The surface our binder covers is a stretch of beta sheet rich in lysine and arginine, bordered by one loop that exposes methionine and leucine and another that carries several aspartates. It belongs to a C2 domain-containing protein from Conidiobolus coronatus.

Here is the target, possibly a single domain of that protein: MTKILVDVIAARNLKGEDGLLGKNDPYLQLKVGNMLTGQKHKTKTHKNVGSQVDFGESFEFDVHENDDLKVRLYDDDTIMDDKIGEAKIPLRGLFEHGQLQSWFPLGEGSKCNGEVLLNIHT

And here is our starting design, a 70-residue minibinder: QPLTRQEEIDALARMVERRMSDDVIENEMIRPLAGGPGAEPDEDGFKPEYDENDAPAFEALLLVWNRRHQ

Predicted structure:
Amino acid sequence: MTKILVDVIAARNLKGEDGLLGKNDPYLQLKVGNMLTGQKHKTKTHKNVGSQVDFGESFEFDVHENDDLKVRLYDDDTIMDDKIGEAKIPLRGLFEHGQLQSWFPLGEGSKCNGEVLLNIHT
Amino acid sequence: QPLTRQEEIDALARMVERRMSDDVIENEMIRPLAGGPGAEPDEDGFKPEYDENDAPAFEALLLVWNRRHQ
Repeated sequence: MTKILVDVIAARNLKGEDGLLGKNDPYLQLKVGNMLTGQKHKTKTHKNVGSQVDFGESFEFDVHENDDLKVRLYDDDTIMDDKIGEAKIPLRGLFEHGQLQSWFPLGEGSKCNGEVLLNIHT
Repeated sequence: QPLTRQEEIDALARMVERRMSDDVIENEMIRPLAGGPGAEPDEDGFKPEYDENDAPAFEALLLVWNRRHQ
């Protein structure tokens, strides 16, 4: 087990709702492991966000090389389904390079609902 | 050599046997079923989620439950 930090920096290109209420109240949920052994964190909710938000929060995890970091972006306090998108981030590149920083897509291809900027480091 | 799926399940079941009462096992087996669109967050503010990493953990819970209630 190795301690890592996940800096949740920002999200961009977020899909808005149609019409005048096209703003989101995003927060990011992060998980490593399973329902028995898992570690979970979430950011605070950011109100009335358009296509971009700055988070500026960091979370600590204890991980193994073969673990994945799973992130899910939610829209808080909506009438509709509140999951905007998700990403699964293998951590093995972190153990090879000491750091992973990228915009991670929240979805695949045309189903991508935005991107989240994470910096993941030891 | 990596653990097989069965070996992973058995290791998790040993942990469940040591740490979890029947009430806790039952609650953990129900949590994934409570998920879905519009699901309420849990007491810590997290949405219920079930994914592929939870399958061996669920099997371990069921294995211990079945042993205790045979």

The binder's helices gather around the target's Met35 and Leu36, while a long binder loop crosses the sheet. Each step changes the parent, meaning the best design so far, and is compared with it. All structures and effects on binding are computed predictions, not measurements.

We begin with Met15→Tyr + Phe46→Gln + Asp51→Lys + Glu52→Gln, which ranks lower. In the parent, Met15 rests on the target's Leu36 and Thr37, Phe46 lies on the sheet, and Asp51 and Glu52 pair with its basic residues. The variant cannot be placed reliably, but putting lysine beside the target's Lys31, Lys70 and Arg72 probably turns attraction into repulsion.

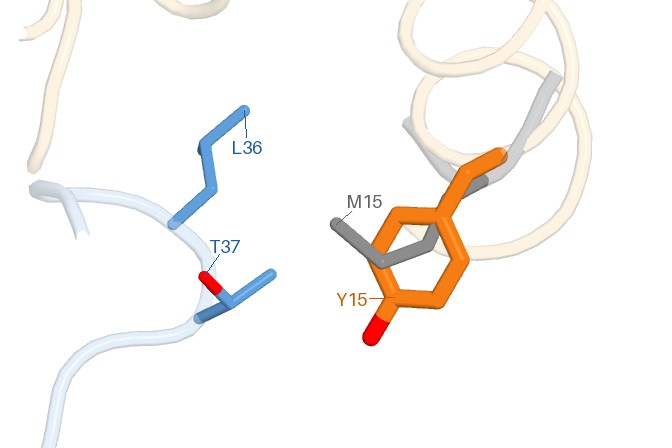
Met15→Tyr is overlaid on the parent's pose near target Leu36 and Thr37, with the old side chain gray, the new one orange and target residues blue. Each close-up shows one of several predicted models, with close polar atoms joined by dashes; only those that persist from model to model count as bonds in the text.

Next, Gly45→Gln + Asn53→Leu + Asp54→Glu also ranks lower. The parent's Gly45 and Asn53 only graze the target, whereas Asp54 forms a salt bridge with target Lys31 and a hydrogen bond to the backbone of target Met35. A longer acid may not fit that arrangement, though we have no dependable structure to check.

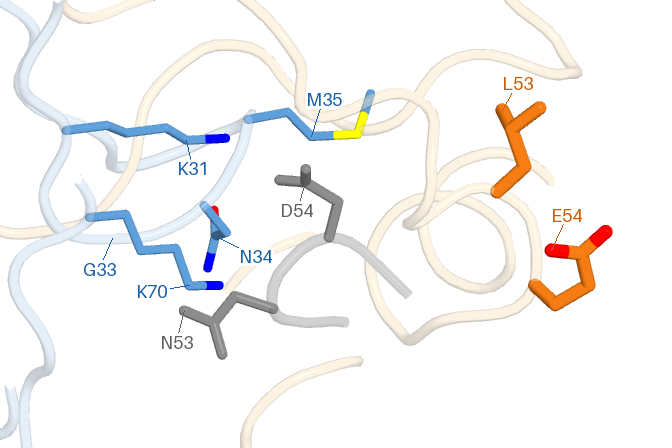
Asp54→Glu and Asn53→Leu are overlaid on the parent's pose near target Lys31, Asn34, Met35 and Lys70.

With Asp42→Lys + Lys47→Arg + Ala57→Arg, the design ranks lower, and its placement is uncertain. The binder gives up the acid that paired with target Lys40. It also replaces a small alanine nestled against target Asn34, Met35 and Leu36, where arginine may be too bulky.

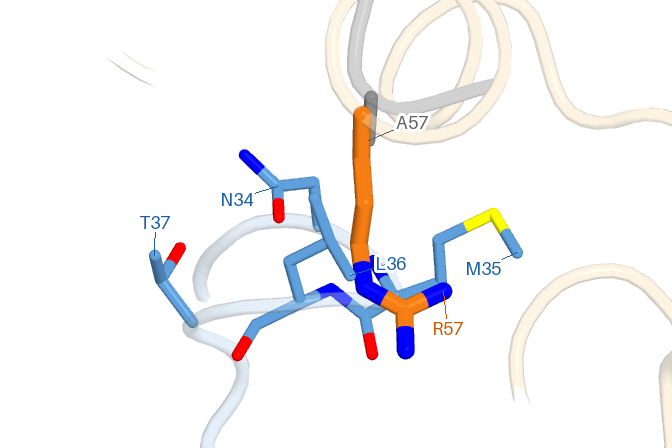
Ala57→Arg is overlaid on the parent's pose beside target Asn34, Met35, Leu36 and Thr37.

Now take Lys47→His alone: it ranks lower. The parent's Lys47 lies against target Tyr74 and hydrogen-bonds through its backbone to target Gln29. Histidine could make the same backbone bond, so I suspect its ring fits poorly, but there is no trustworthy pose to show it.

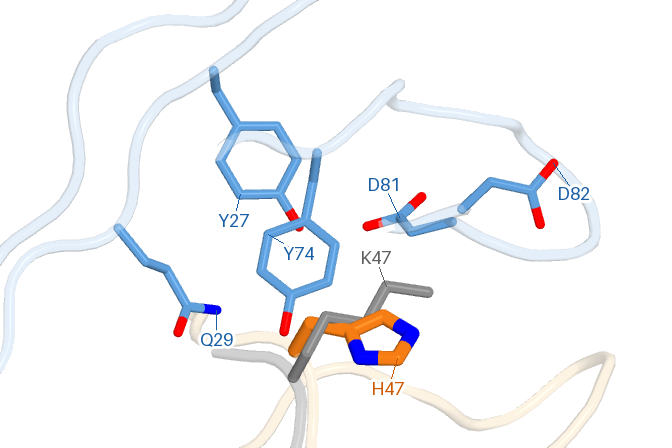
Lys47→His is shown with target Tyr27, Gln29, Tyr74 and Asp81.

The step Pro41→Lys + Lys47→Val + Glu49→Asp ranks higher and becomes the parent. Where proline made no lasting contact, Lys41 reaches the target's Tyr27 and forms salt bridges with its Asp76 and Asp81. Binder Val47 keeps the old contacts and adds target Asp81, while binder Asp49 gains a salt bridge with target Arg72. Better charge matching is a plausible reason, though we cannot credit any one change.

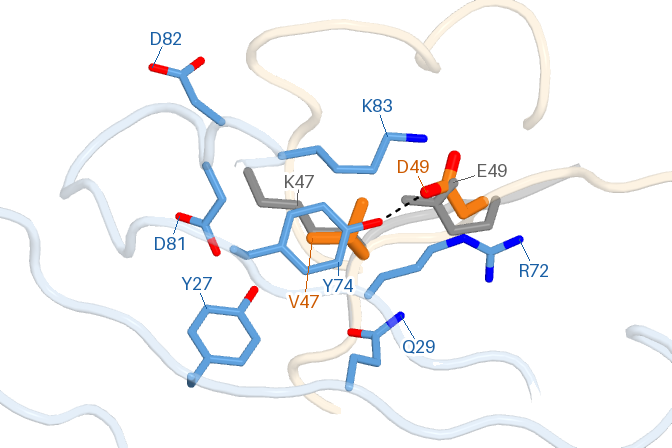
Glu49→Asp and Lys47→Val are shown with target Gln29, Arg72, Tyr74 and Asp81.

From there, Lys41→Tyr + Asp49→Arg ranks far lower. No reliable complex emerges, but the chemistry suggests why: tyrosine cannot replace the salt bridges to the target's acidic loop, and the new arginine would face the like charge of target Arg72.

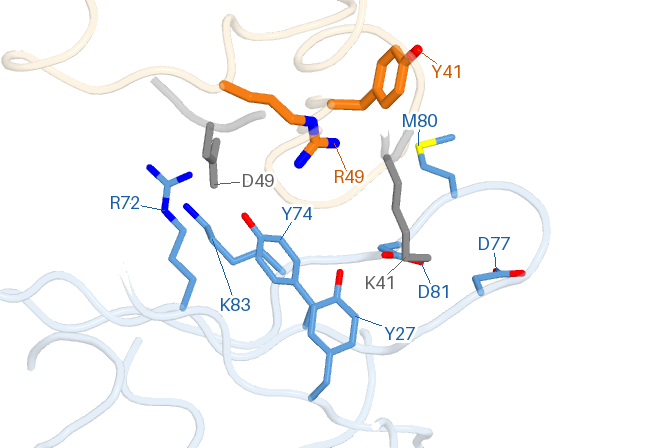
Asp49→Arg and Lys41→Tyr appear with target Tyr27, Arg72, Tyr74 and Asp81.

Pro37→Tyr + Phe46→Asp ranks lower, with no clear placement. The parent's Pro37 hardly meets the target, but Phe46 spreads its ring over target Gln29, Lys40, His41 and Lys42. An acid might seem suited to those lysines, yet it probably cannot make up for the lost packing.

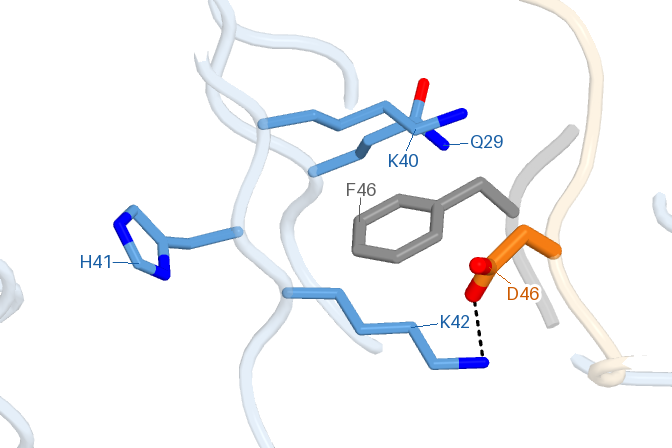
Phe46→Asp appears with target Gln29, Lys40, His41 and Lys42.

After Glu28→Arg + Asp42→Lys + Asp54→Met, the design ranks far lower. In the parent, Glu28 touches target Met35, while Asp42 and Asp54 pair with target Lys40 and Lys31. The new pose is unresolved, but losing acids and adding positive charge likely works against so basic a surface.

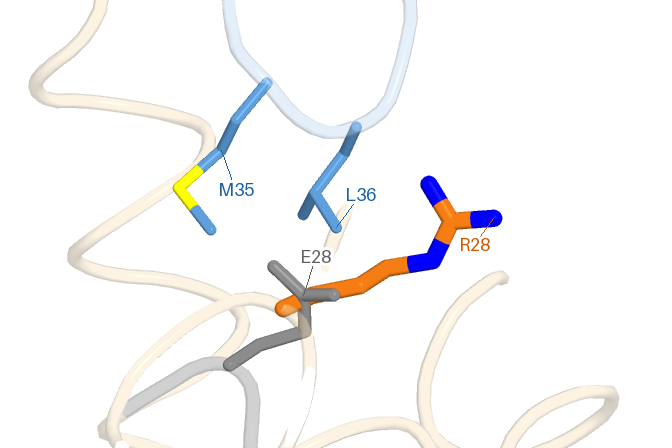
Glu28→Arg is overlaid on the parent's pose near target Met35 and Leu36.

The single change Pro32→Tyr ranks higher, and we carry it forward. Pro32 has no consistent contact in this parent, whereas tyrosine settles against target Met35. Covering that hydrophobic side chain may explain the gain, as may removing proline from a helix. Other contacts shift too, with binder Glu28 leaving that methionine.

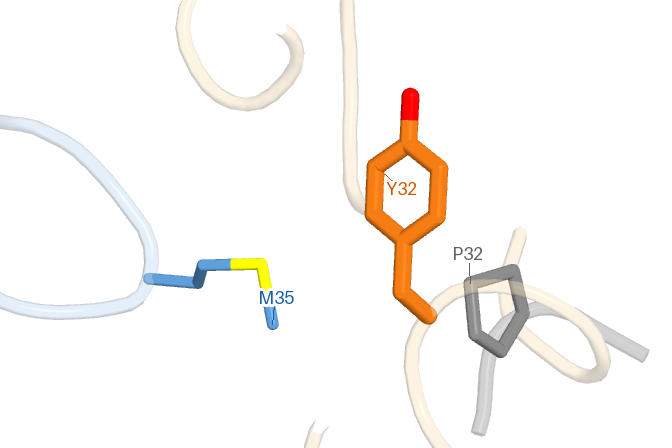
Pro32→Tyr is shown beside target Met35, with the old binder overlaid on the new pose.

Then comes Asp42→His + Gly45→Leu + Val47→Met + Tyr50→Lys, which ranks far lower. Binder position 42 loses its salt bridge to target Lys40, position 47 leaves target Gln29 and Tyr74, and position 50 trades packing on target Met35 for a backbone hydrogen bond to target Arg72. Even the binder's unchanged Phe46 loses contacts, suggesting that the loop is unseated despite new salt bridges nearby.

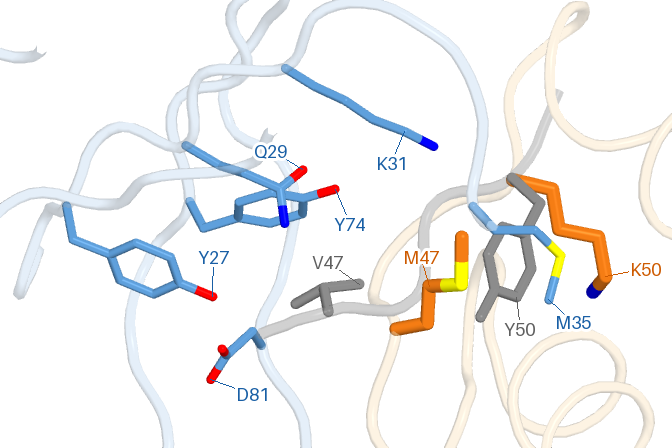
Val47→Met and Tyr50→Lys are shown with target Gln29, Lys31, Met35 and Tyr74.

Gly38→Lys + Asn53→Tyr ranks higher, so both changes stay. These positions previously just brushed the target. Now Lys38 lies against target Met80, and Tyr53 rests on target Asp68 and Lys88, hydrogen-bonding to the aspartate. The wider footprint may be what helps, although binder Asp49 also exchanges hydrogen bonds for a salt bridge with target Lys83.

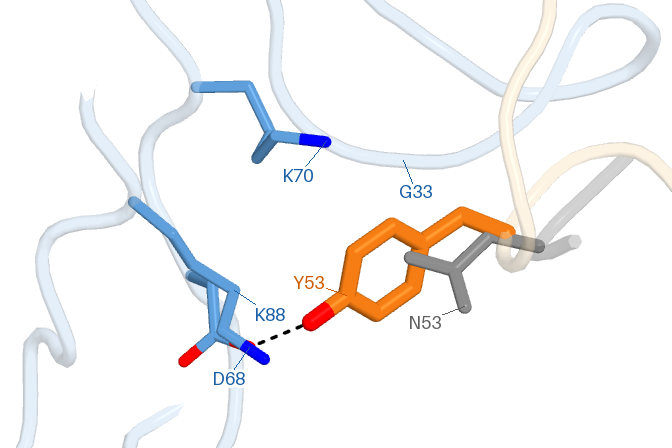
Asn53→Tyr is shown with target Gly33, Asp68, Lys70 and Lys88.

With Lys38→His + Asp54→Lys, the design ranks far lower and has no dependable pose. The parent's contact with target Met80 may suffer, but I suspect the charge reversal more: lysine at binder position 54 would repel target Lys31, which aspartate attracted.

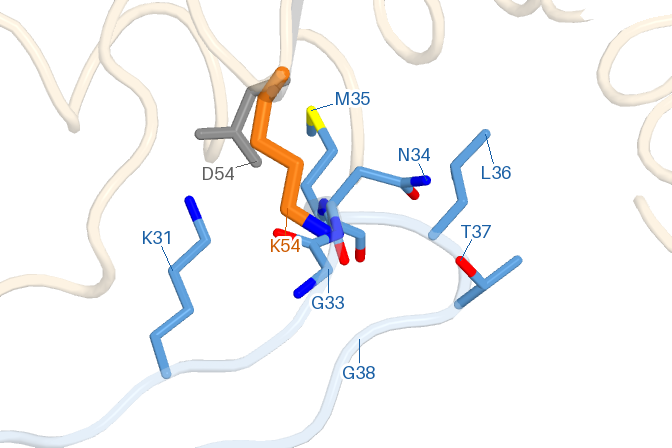
Asp54→Lys is overlaid on the parent's pose near target Lys31, Asn34 and Met35.

Next is Glu7→Gln + Phe46→Tyr + Ala55→Leu + Pro56→Val, which ranks higher and takes over as parent. Tyr46 preserves the ring's packing and adds a hydrogen bond to the backbone of target Lys40. That is an appealing explanation, but the other changes, which make no sustained target contact before or after, could act through the binder's helices.

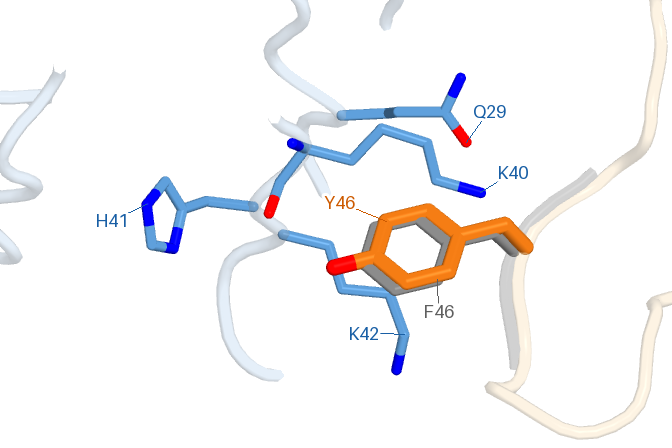
Phe46→Tyr appears with target Gln29, Lys40, His41 and Lys42.

On its own, Pro37→Arg ranks lower. Proline only skims target Asp81, and arginine finds no stable partner. Meanwhile the binder's neighbouring Lys38 loses its contact with target Met80 and a salt bridge with target Asp82. Proline's stiffness may therefore help by positioning that lysine.

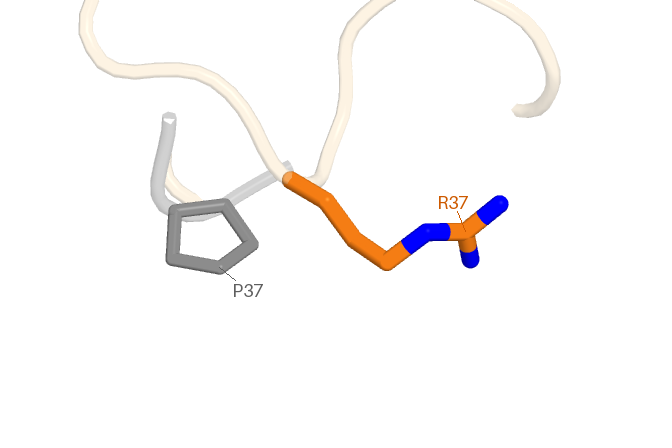
Pro37→Arg is shown with the old binder overlaid on the new pose and no target residue close enough to draw.

Lys38→Arg leaves the ranking about level, and the parent stays. Arginine meets target Met80 and pairs with target Asp82 just as lysine does, so either long, positive side chain seems to serve.

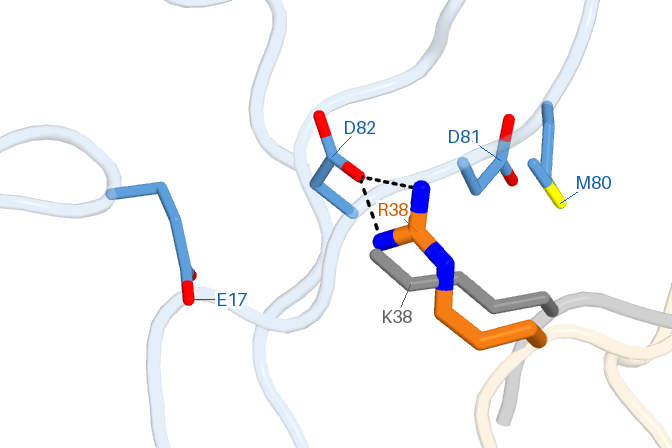
Lys38→Arg appears with target Glu17, Met80, Asp81 and Asp82.

The pair Asp49→Trp + Tyr50→Trp ranks far lower. The tryptophans still touch target Arg72 and Met35, respectively, but the salt bridges to target Arg72 and Lys83 disappear, as does the hydrogen bond from binder Tyr46. Bulk is apparently a poor substitute for those polar contacts.

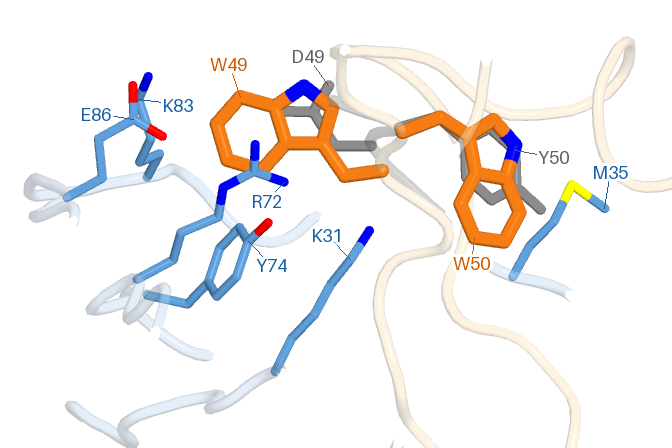
Asp49→Trp and Tyr50→Trp are shown with target Met35, Arg72, Tyr74 and Lys83.

For Leu12→Ile + Glu28→Asp + Glu52→Lys, the ranking is far lower. In the parent, Leu12 is at the fringe of the interface, Glu28 leans on target Leu36, and Glu52 pairs with target Lys70 and Lys88. Reversing that last charge is the likeliest problem, though the changes come together and give no reliable structure.

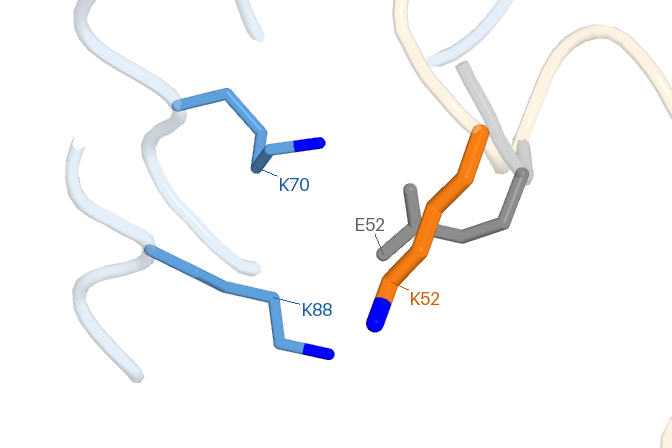
Glu52→Lys is overlaid on the parent's pose beside target Lys70 and Lys88.

So our best design carries Glu7→Gln + Pro32→Tyr + Gly38→Lys + Pro41→Lys + Phe46→Tyr + Lys47→Val + Glu49→Asp + Asn53→Tyr + Ala55→Leu + Pro56→Val. It ranks far higher than the start, and its interface is predicted with confidence.

Here is its sequence: QPLTRQQEIDALARMVERRMSDDVIENEMIRYLAGGPKAEKDEDGYVPDYDEYDLVAFEALLLVWNRRHQ

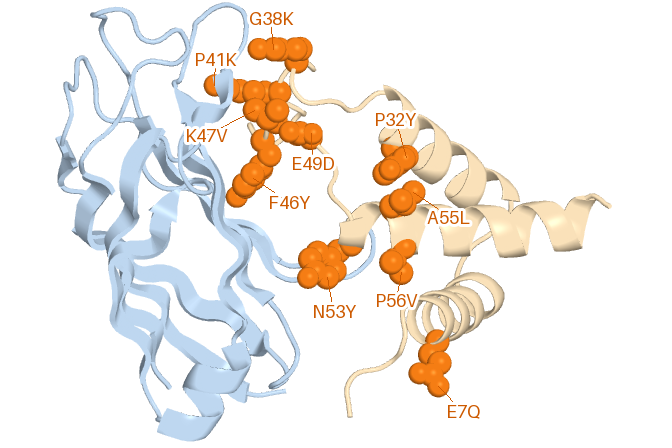
The whole final complex shows the target in pale blue and the binder in pale orange, with side chains that differ from the start as orange spheres.

What, then, does this target want from a binder? The predictions favor charge matched patch by patch. Acids at binder positions 42, 49, 51, 52 and 54 meet the target's Lys31, Lys40, Lys70, Arg72, Lys83 and Lys88. Positive charge belongs opposite the target's acidic loop, with lysine at binder position 41 and lysine or arginine at 38.

They also favor fitted packing: an aromatic ring at binder position 46 over the sheet, a compact valine at 47, and tyrosines at 32 and 50 around target Met35. The binder's Tyr53 extends the edge of the interface, while its Met15, Ala57 and Leu61 cover target Leu36.

On the binder, they argue against reversing the interface acids, giving up the ring at 46, putting histidine at 47, or replacing Pro37 with arginine. Most of these preferences come from changes made in groups, so trust the overall pattern more than any single assignment.